Interviewer: The target is a bacterial diguanylate cyclase, with this sequence: MLLFISRDITERVQRREELRALSLEDALTKVNNRRGFFHLAEQQLKVANRTGNTMLLFFLDVDGMKWINDNLGHKEGDLALIEAANVLREAFRESDIIGRVGGDEFAVLAIEASSEEADDIVARLQQRLDSRNAQSGRHYVLSLSVGITAYDPGAALPLDELMARADALMYEHKRAKQGAS

The starting binder is a nanobody of 126 residues: QVQLVESGGGLVQAGGSLRLSCAVSGRTSGIQAAGWFRQAPGKEREFVATIDLEDGSTLYADSVKGRFTISRDTAKNMVFLQMNSLKIEDTALYYCAVIAFGYTDDLDDEDEYQYWGQGTQVTVSS

This is the structural model for those sequences.
Amino acid sequence: MLLFISRDITERVQRREELRALSLEDALTKVNNRRGFFHLAEQQLKVANRTGNTMLLFFLDVDGMKWINDNLGHKEGDLALIEAANVLREAFRESDIIGRVGGDEFAVLAIEASSEEADDIVARLQQRLDSRNAQSGRHYVLSLSVGITAYDPGAALPLDELMARADALMYEHKRAKQGAS
Amino acid sequence: QVQLVESGGGLVQAGGSLRLSCAVSGRTSGIQAAGWFRQAPGKEREFVATIDLEDGSTLYADSVKGRFTISRDTAKNMVFLQMNSLKIEDTALYYCAVIAFGYTDDLDDEDEYQYWGQGTQVTVSS
């Protein structure tokens, strides 16, 4: 439970903000953690309902994390997650909400983004991944499986329904890559 | 997507015990909590027990406290409900469910659970 009391001065306010940041931020990647992401995303759905703006919800999985952890060790797996988070920061705007919502899973809510922009964003993501993969002597390819749904204020689907749709599409993307081998 | 398969239901005499199992497959990471709900004939579905998969904390409905125990096997992606001292009132279809999206402190609210199993029947006879 978080207390939002704006009576206190200086030191207590700073300490509460630090504790709130720790409880809402992923310790490894420094993007929002699960709690932080969904809290901010619910707020943005309410804002979008008032403004009429569309948004895009991305659900992403870092491919091959079990292989990386099993063959290269947990430290290398942690670095892969950090790199994935940095790719997301580079491909999305500061106003967009990025979170690590599971061990290998990320979500992004792209604010004031439409379905027509989805392909361009995916292309930017892939370009950033390609650039990272070309730079290092790493023993794996950093790769993401992605599912995307649009939030339309006119249809006003709840966030968990949007997530479920994005999850299904991400899973299809993952299977398509495995079949293409 | 997450798939859930319950097992372990059946017919038992009052005062007896059963252990329900829920196998979680598909995407097994990123799940906040796994829980059990039940629905008796002609009644609405009700919360039974849940376990937060990050910290292991548990929550029980008042009607089952002290008799039922929820637990997990993280390595096997299994969730269990040990039901002791069963009463006729415990007769119901028992569902396993997970919070696979979102974050909530309201772990007993069925609307927070996105994936559900088919259910397993528990029948308690006198």
């Amino acid at each position: 439970m978080l207390l939002f009391i704006s009576r206190d001065i200086t030191e207590r306010v700073q300490r509460r903000e630090e504790l709130r940041a720790l409880s809402l931020e992923d310790a490894l990647t420094k993007v929002n953690n699960r709690r932080g992401f969904f809290h901010l995303a619910e707020q943005q759905l309410k804002v979008a309902n008032r403004t009429g703006n569309t948004m895009l919800l991305f659900f992403l999985d870092v491919d091959g994390m079990k292989w990386i952890n099993d063959n290269l060790g947990h430290k290398e797996g942690d670095l892969a997650l950090i790199e994935a988070a940095n790719v997301l920061r580079e491909a999305f705007r500061e106003s967009d909400i990025i979170g690590r919502v599971g061990g290998d899973e990320f979500a992004v809510l792209a604010i004031e983004a439409s379905s027509e922009e989805a392909d361009d964003i995916v292309a930017r993501l892939q370009q950033r991944l390609d650039s990272r993969n070309a730079q290092s002597g790493r023993h794996y390819v950093l790769s993401l499986s992605v599912g995307i749904t649009a939030y339309d204020p006119g249809a006003a689907l709840p966030l968990d329904e949007l997530m479920a749709r994005a999850d299904a599409l991400m899973y299809e993307h993952k299977r398509a890559k495995q079949g293409a081998s | 997507q997450v798939q859930l398969v319950e097992s372990g239901g059946g017919l038992v005499q009052a005062g007896g015990s059963l252990r329900l199992s829920c196998a979680v497959s598909g995407r097994t990471s990123g799940i906040q909590a796994a829980g059990w709900f039940r629905q008796a004939p002609g009644k609405e579905r009700e919360f039974v027990a849940t376990i937060d998969l990050e910290d292991g904390s548990t929550l029980y409905a008042d009607s089952v406290k002290g008799r039922f125990t929820i637990s997990r096997d993280t390595a096997k992606n299994m969730v269990f409900l040990q039901m002791n001292s069963l009463k006729i009132e415990d007769t119901a279809l028992y569902y396993c469910a997970v919070i696979a999206f979102g974050y909530t402190d309201d772990l007993d609210d069925e609307d927070e659970y996105q994936y559900w199993g088919q259910g397993t029947q528990v029948t308690v006879s006198s």

How does it sit on the target?

Designer: All structures and binding outcomes here are computational estimates, not measurements. Numbering is sequential along each chain and follows no antibody scheme.

The nanobody meets a largely helical site, mainly through two loops. In CDR1, Arg27 forms a salt bridge with target Asp167 and lies against target Phe59 and Glu105. Binder Ser29 hydrogen-bonds to that glutamate, while Gly30 and Gln32 meet target Arg34. In CDR3, Ala100 and Gly102 make backbone hydrogen bonds to the same arginine. Binder Phe101 and Gln114 rest on the target helix carrying Asp160 and Asp167, and binder Tyr103 engages target Arg35.

Interviewer: Call the best design so far the template. With serine in place of its Tyr103, should we expect improvement?

Designer: No, expect a steep decline. The tyrosine lies against target Arg35 and hydrogen-bonds to it, whereas the serine variant has no reliable modelled placement. Serine keeps a hydroxyl but probably lacks the ring's reach and surface.

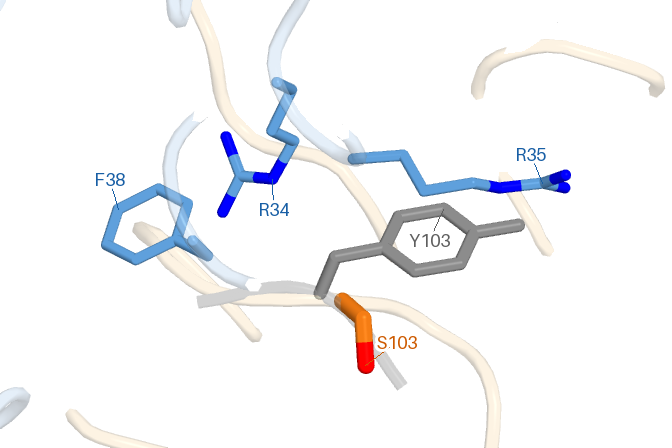
Serine in place of binder Tyr103, laid onto the template's pose, with the old side chain gray, the new one orange and target Arg34, Arg35 and Phe38 blue. These views use one predicted model apiece and draw its polar contacts as dashes; the text follows the consensus of the predictions, so the two can differ.

Interviewer: Does arginine in place of Tyr103 make a stronger binder or a weaker one?

Designer: A far weaker one is predicted, with no trustworthy binding geometry. Arginine has the length that serine lacks, but it would bring positive charge beside target Arg34 and Arg35, which may repel it.

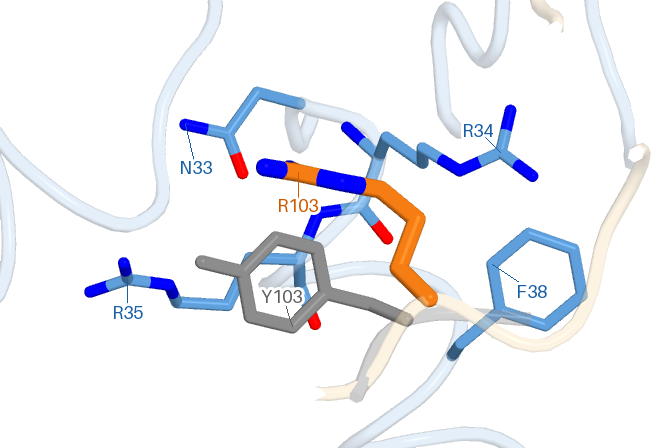
Arginine in place of binder Tyr103, laid onto the template's pose near target Arg34, Arg35 and Phe38.

Interviewer: With tryptophan in place of the binder's Gly102, is binding increased, decreased or unchanged?

Designer: Greatly decreased, in the prediction. Glycine's backbone hydrogen-bonds to target Arg34, and a bulky side chain may hinder that close approach. The variant's position is too uncertain to assign new contacts.

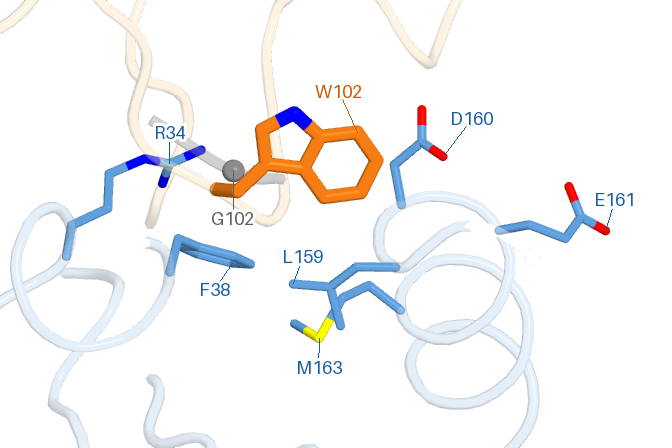
Tryptophan in place of binder Gly102, laid onto the template's pose near target Arg34, Phe38, Leu159 and Asp160.

Interviewer: Does the binder with lysine in place of Phe101 outperform the template?

Designer: No, it is predicted to underperform badly. The phenyl ring covers target Met163, Ala164 and Asp167, and the lysine variant finds no convincing fit. Despite the aspartate, this patch seems to prefer a broad hydrophobic face to a flexible, charged chain.

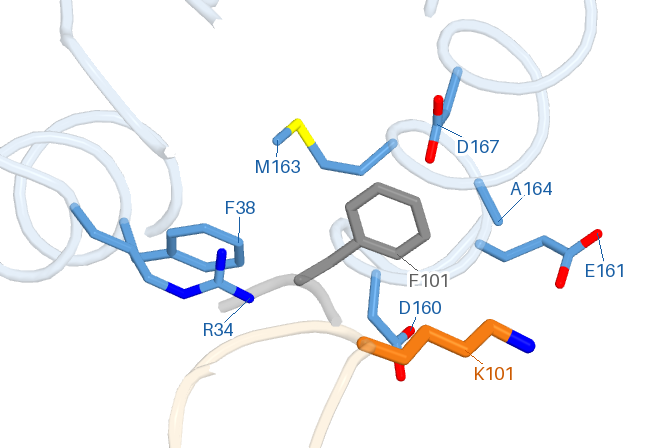
Lysine in place of binder Phe101, near target Met163, Ala164 and Asp167.

Interviewer: In CDR1, does arginine in place of Ser29 impair binding?

Designer: Yes, predicted binding is severely impaired. Serine hydrogen-bonds to target Glu105, so a salt bridge might look plausible, but no dependable complex emerges. Arginine may be too long for a partner that serine already reaches.

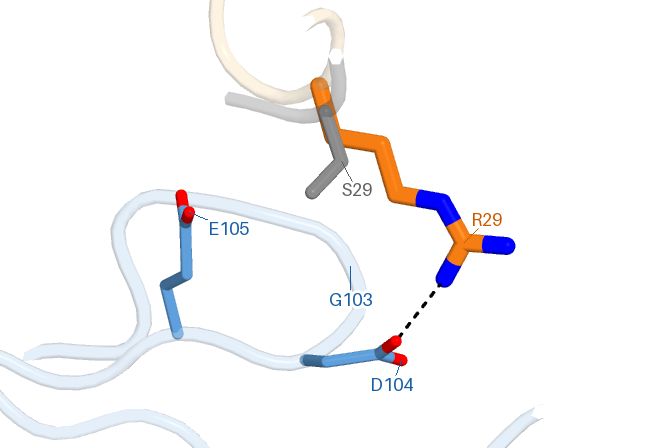
Arginine in place of binder Ser29, near target Gly103, Asp104 and Glu105.

Interviewer: What is the net effect of glutamate in place of the binder's Arg27?

Designer: A large loss in computed binding, with no clear placement. Arginine pairs with target Asp167 and touches target Phe59 and Glu105. Reversing its charge probably sets up repulsion with both acids. The starting design remains the template.

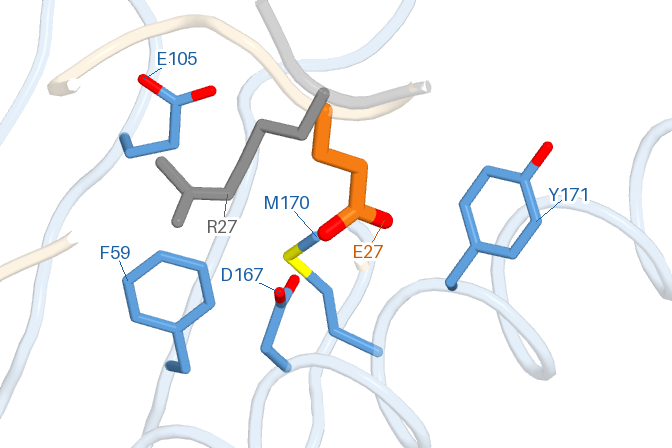
Glutamate in place of binder Arg27, laid onto the template's pose near target Phe59, Glu105 and Asp167.

Interviewer: If we put leucine in place of Gly30, should we expect the binder to improve?

Designer: Yes, expect a large improvement. This CDR1 position keeps its backbone hydrogen bond to target Arg34, and the new side chain settles against target Phe59, probably covering hydrophobic surface that glycine leaves bare.

Elsewhere, binder Arg27 gains a salt bridge with target Glu105, and binder Tyr103 gains contact with target Phe38. Backbone hydrogen bonds from binder Gln1 to target Asp167 and from binder Ala100 to target Arg34 disappear, apparently an affordable loss. This variant becomes the template.

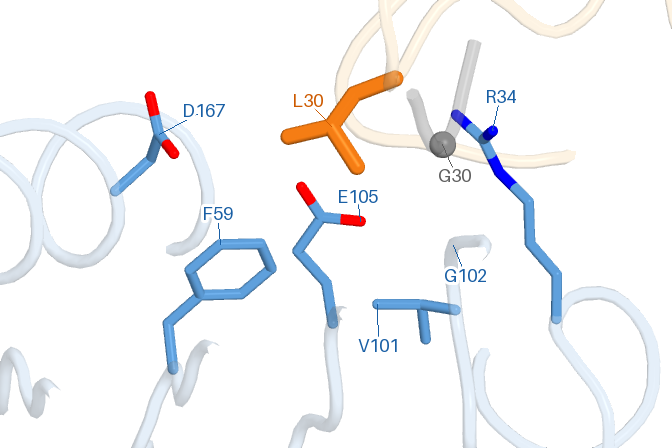
Leucine in place of binder Gly30, near target Arg34, Phe59 and Val101.

Interviewer: On that template, does aspartate in place of Arg27 give a stronger or a weaker binder?

Designer: A much weaker one, by prediction. Arginine now bridges to both Glu105 and Asp167 on the target, while the aspartate variant cannot be placed reliably. As with glutamate, an acid facing acids is the likely problem.

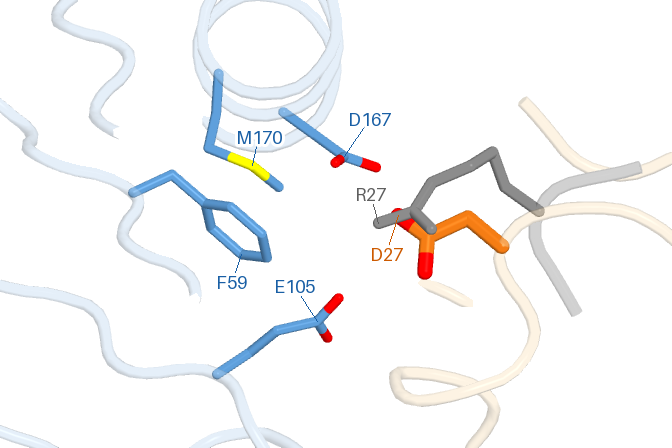
Aspartate in place of binder Arg27, near target Phe59, Glu105 and Asp167.

Interviewer: How would you classify binding with leucine in place of the binder's Phe101?

Designer: As sharply decreased in the model. The ring here spans target Asp160, Met163, Ala164 and Asp167, and with leucine the arrangement is unresolved. Hydrophobicity alone seems insufficient, so the ring's size and flatness probably matter.

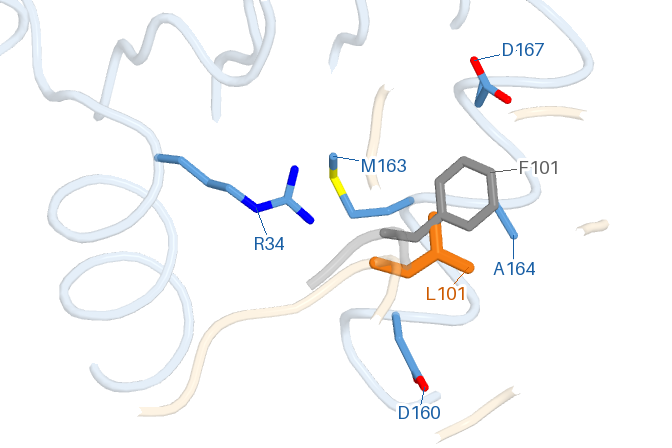
Leucine in place of binder Phe101, near target Asp160, Met163, Ala164 and Asp167.

Interviewer: Is it fair to say that the binder with glutamate in place of Tyr103 beats the template?

Designer: No, it is expected to fall far behind. Tyrosine now lies against target Arg34, Arg35 and Phe38. Glutamate could in principle attract the arginines, yet it yields no credible complex, suggesting that charge cannot replace the ring's packing.

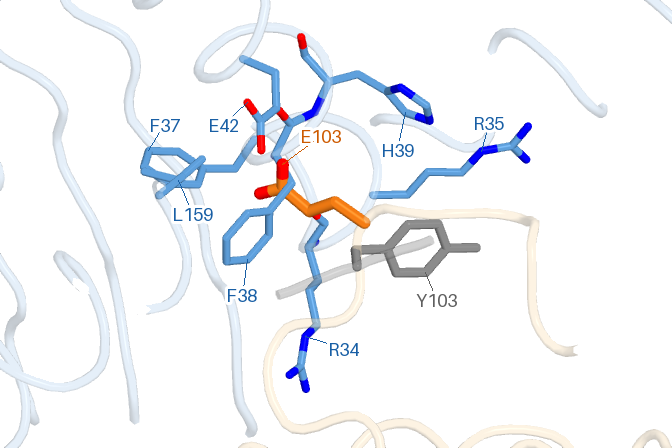
Glutamate in place of binder Tyr103, laid onto the template's pose near target Arg34, Arg35 and Phe38.

Interviewer: Now that the binder carries Leu30, does tryptophan in place of Gly102 impair binding?

Designer: Yes, modelled binding is plainly impaired. Tryptophan reaches target Phe38, Glu42, Leu159 and Asp160, but the backbone hydrogen bond to target Arg34 is gone. The added surface apparently fails to make up for disturbing the loop's close fit.

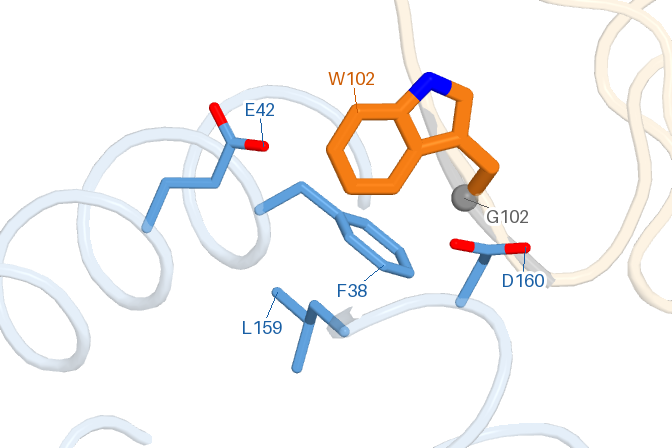
Tryptophan in place of binder Gly102, near target Phe38, Glu42, Leu159 and Asp160.

Interviewer: And the net effect of leucine in place of that same Gly102?

Designer: A heavy predicted loss. Where glycine bonds to target Arg34, leucine leaves the binding mode uncertain. Together with tryptophan, this suggests that the loop needs glycine's small size or backbone freedom.

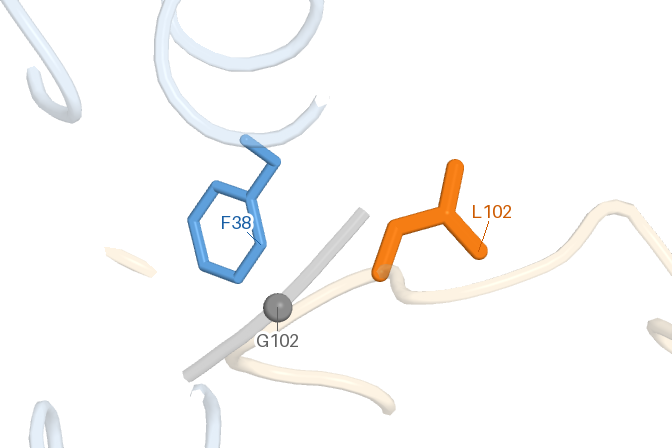
Leucine in place of binder Gly102, near target Phe38.

Interviewer: Should we expect aspartate in place of Tyr103 to improve the binder?

Designer: No, expect a large decline, with no well-defined complex. Aspartate is shorter than glutamate and presumably no better able to reproduce the ring's contact with target Arg34, Arg35 and Phe38.

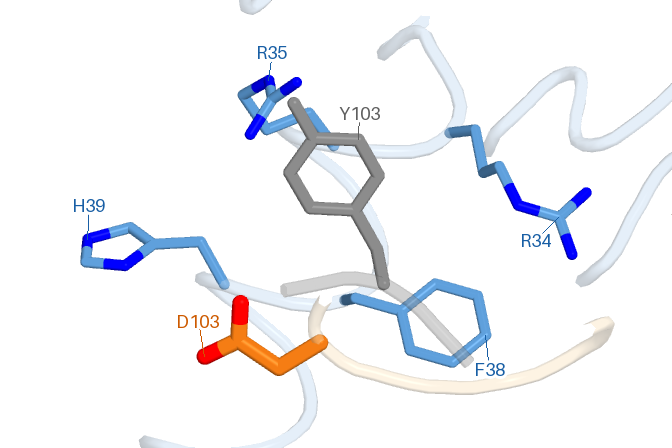
Aspartate in place of binder Tyr103, near target Arg34, Arg35, Phe38 and His39.

Interviewer: Is the Leu30 template stronger or weaker with serine in place of Tyr103?

Designer: Far weaker in the prediction, and again without a reliable placement. Leu30 apparently cannot compensate for removing the ring from target Arg34, Arg35 and Phe38, so the template keeps its tyrosine.

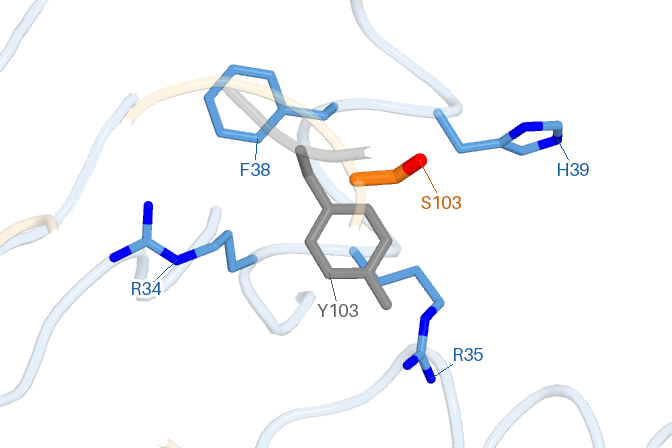
Serine in place of binder Tyr103, near target Arg34, Arg35, Phe38 and His39.

Interviewer: The next step puts asparagine in place of the binder's Gln114. Does binding rise, fall or hold?

Designer: Predicted binding rises. Glutamine, near the end of CDR3, only grazes target Asp160 in this template, whereas asparagine hydrogen-bonds to it. Being one methylene shorter probably positions the amide better. The mutation joins Leu30 in the template.

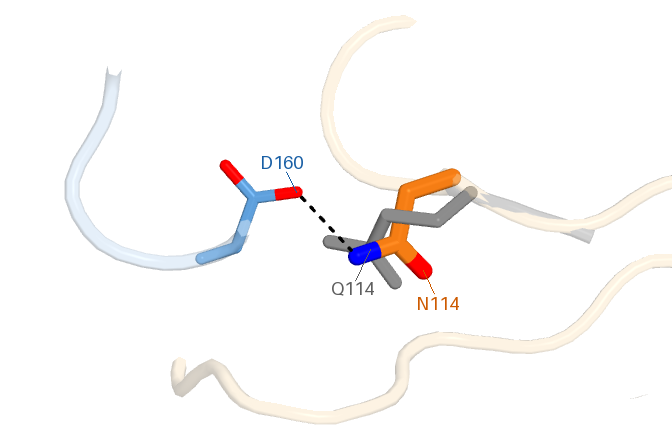
Asparagine in place of binder Gln114, near target Asp160.

Interviewer: Does the binder with histidine in place of Ser29 outperform this template?

Designer: Yes, it is predicted to, and the mutation is kept. Serine's hydrogen bond to target Glu105 gives way to a ring that rests against that glutamate and hydrogen-bonds to target Asp167. Binder Leu30 also gains packing against target Arg34. Compact histidine seems to fit between the acids in a way that arginine, tried on the starting design, may not.

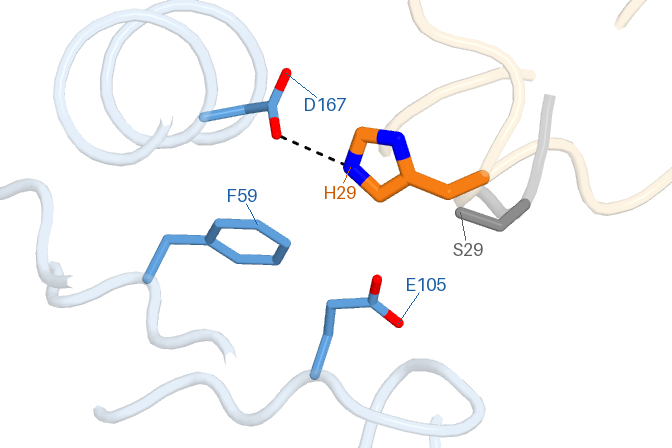
Histidine in place of binder Ser29, near target Phe59, Glu105 and Asp167.

Interviewer: Which design ranks best overall?

Designer: The one combining His29, Leu30 and Asn114: QVQLVESGGGLVQAGGSLRLSCAVSGRTHLIQAAGWFRQAPGKEREFVATIDLEDGSTLYADSVKGRFTISRDTAKNMVFLQMNSLKIEDTALYYCAVIAFGYTDDLDDEDEYNYWGQGTQVTVSS

Its predicted binding is far better than the starting design's, and its interface is modelled with confidence.

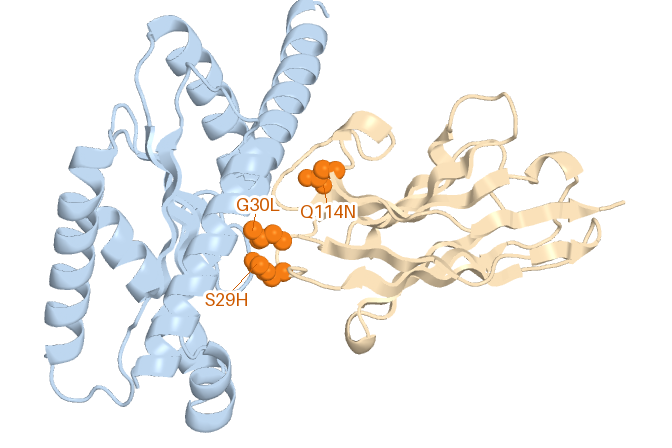
The whole final complex, with the target pale blue, the binder pale orange and the side chains that differ from the start as orange spheres.

Interviewer: What does this target want from a binder?

Designer: In CDR1, the predictions favor arginine at 27, which in the final design pairs with target Asp167 and leans on target Tyr171. They favor histidine at 29 as a compact hydrogen-bonding ring, and leucine at 30 to cover target Arg34, Phe59 and Val101.

In CDR3, they favor two aromatic rings flanking a glycine: Phe101 on the helix around target Met163, Gly102 with its backbone bonded to target Arg34, and Tyr103 against target Arg34, Arg35 and Phe38. Binder Asn114 adds a short amide for target Asp160. Binder Asp105 forms a salt bridge with target Arg35, though no mutation tests its contribution.

The predictions argue against acids at binder position 27, arginine at 29, bulk at 102, and trading either aromatic ring for the smaller or charged side chains tried here.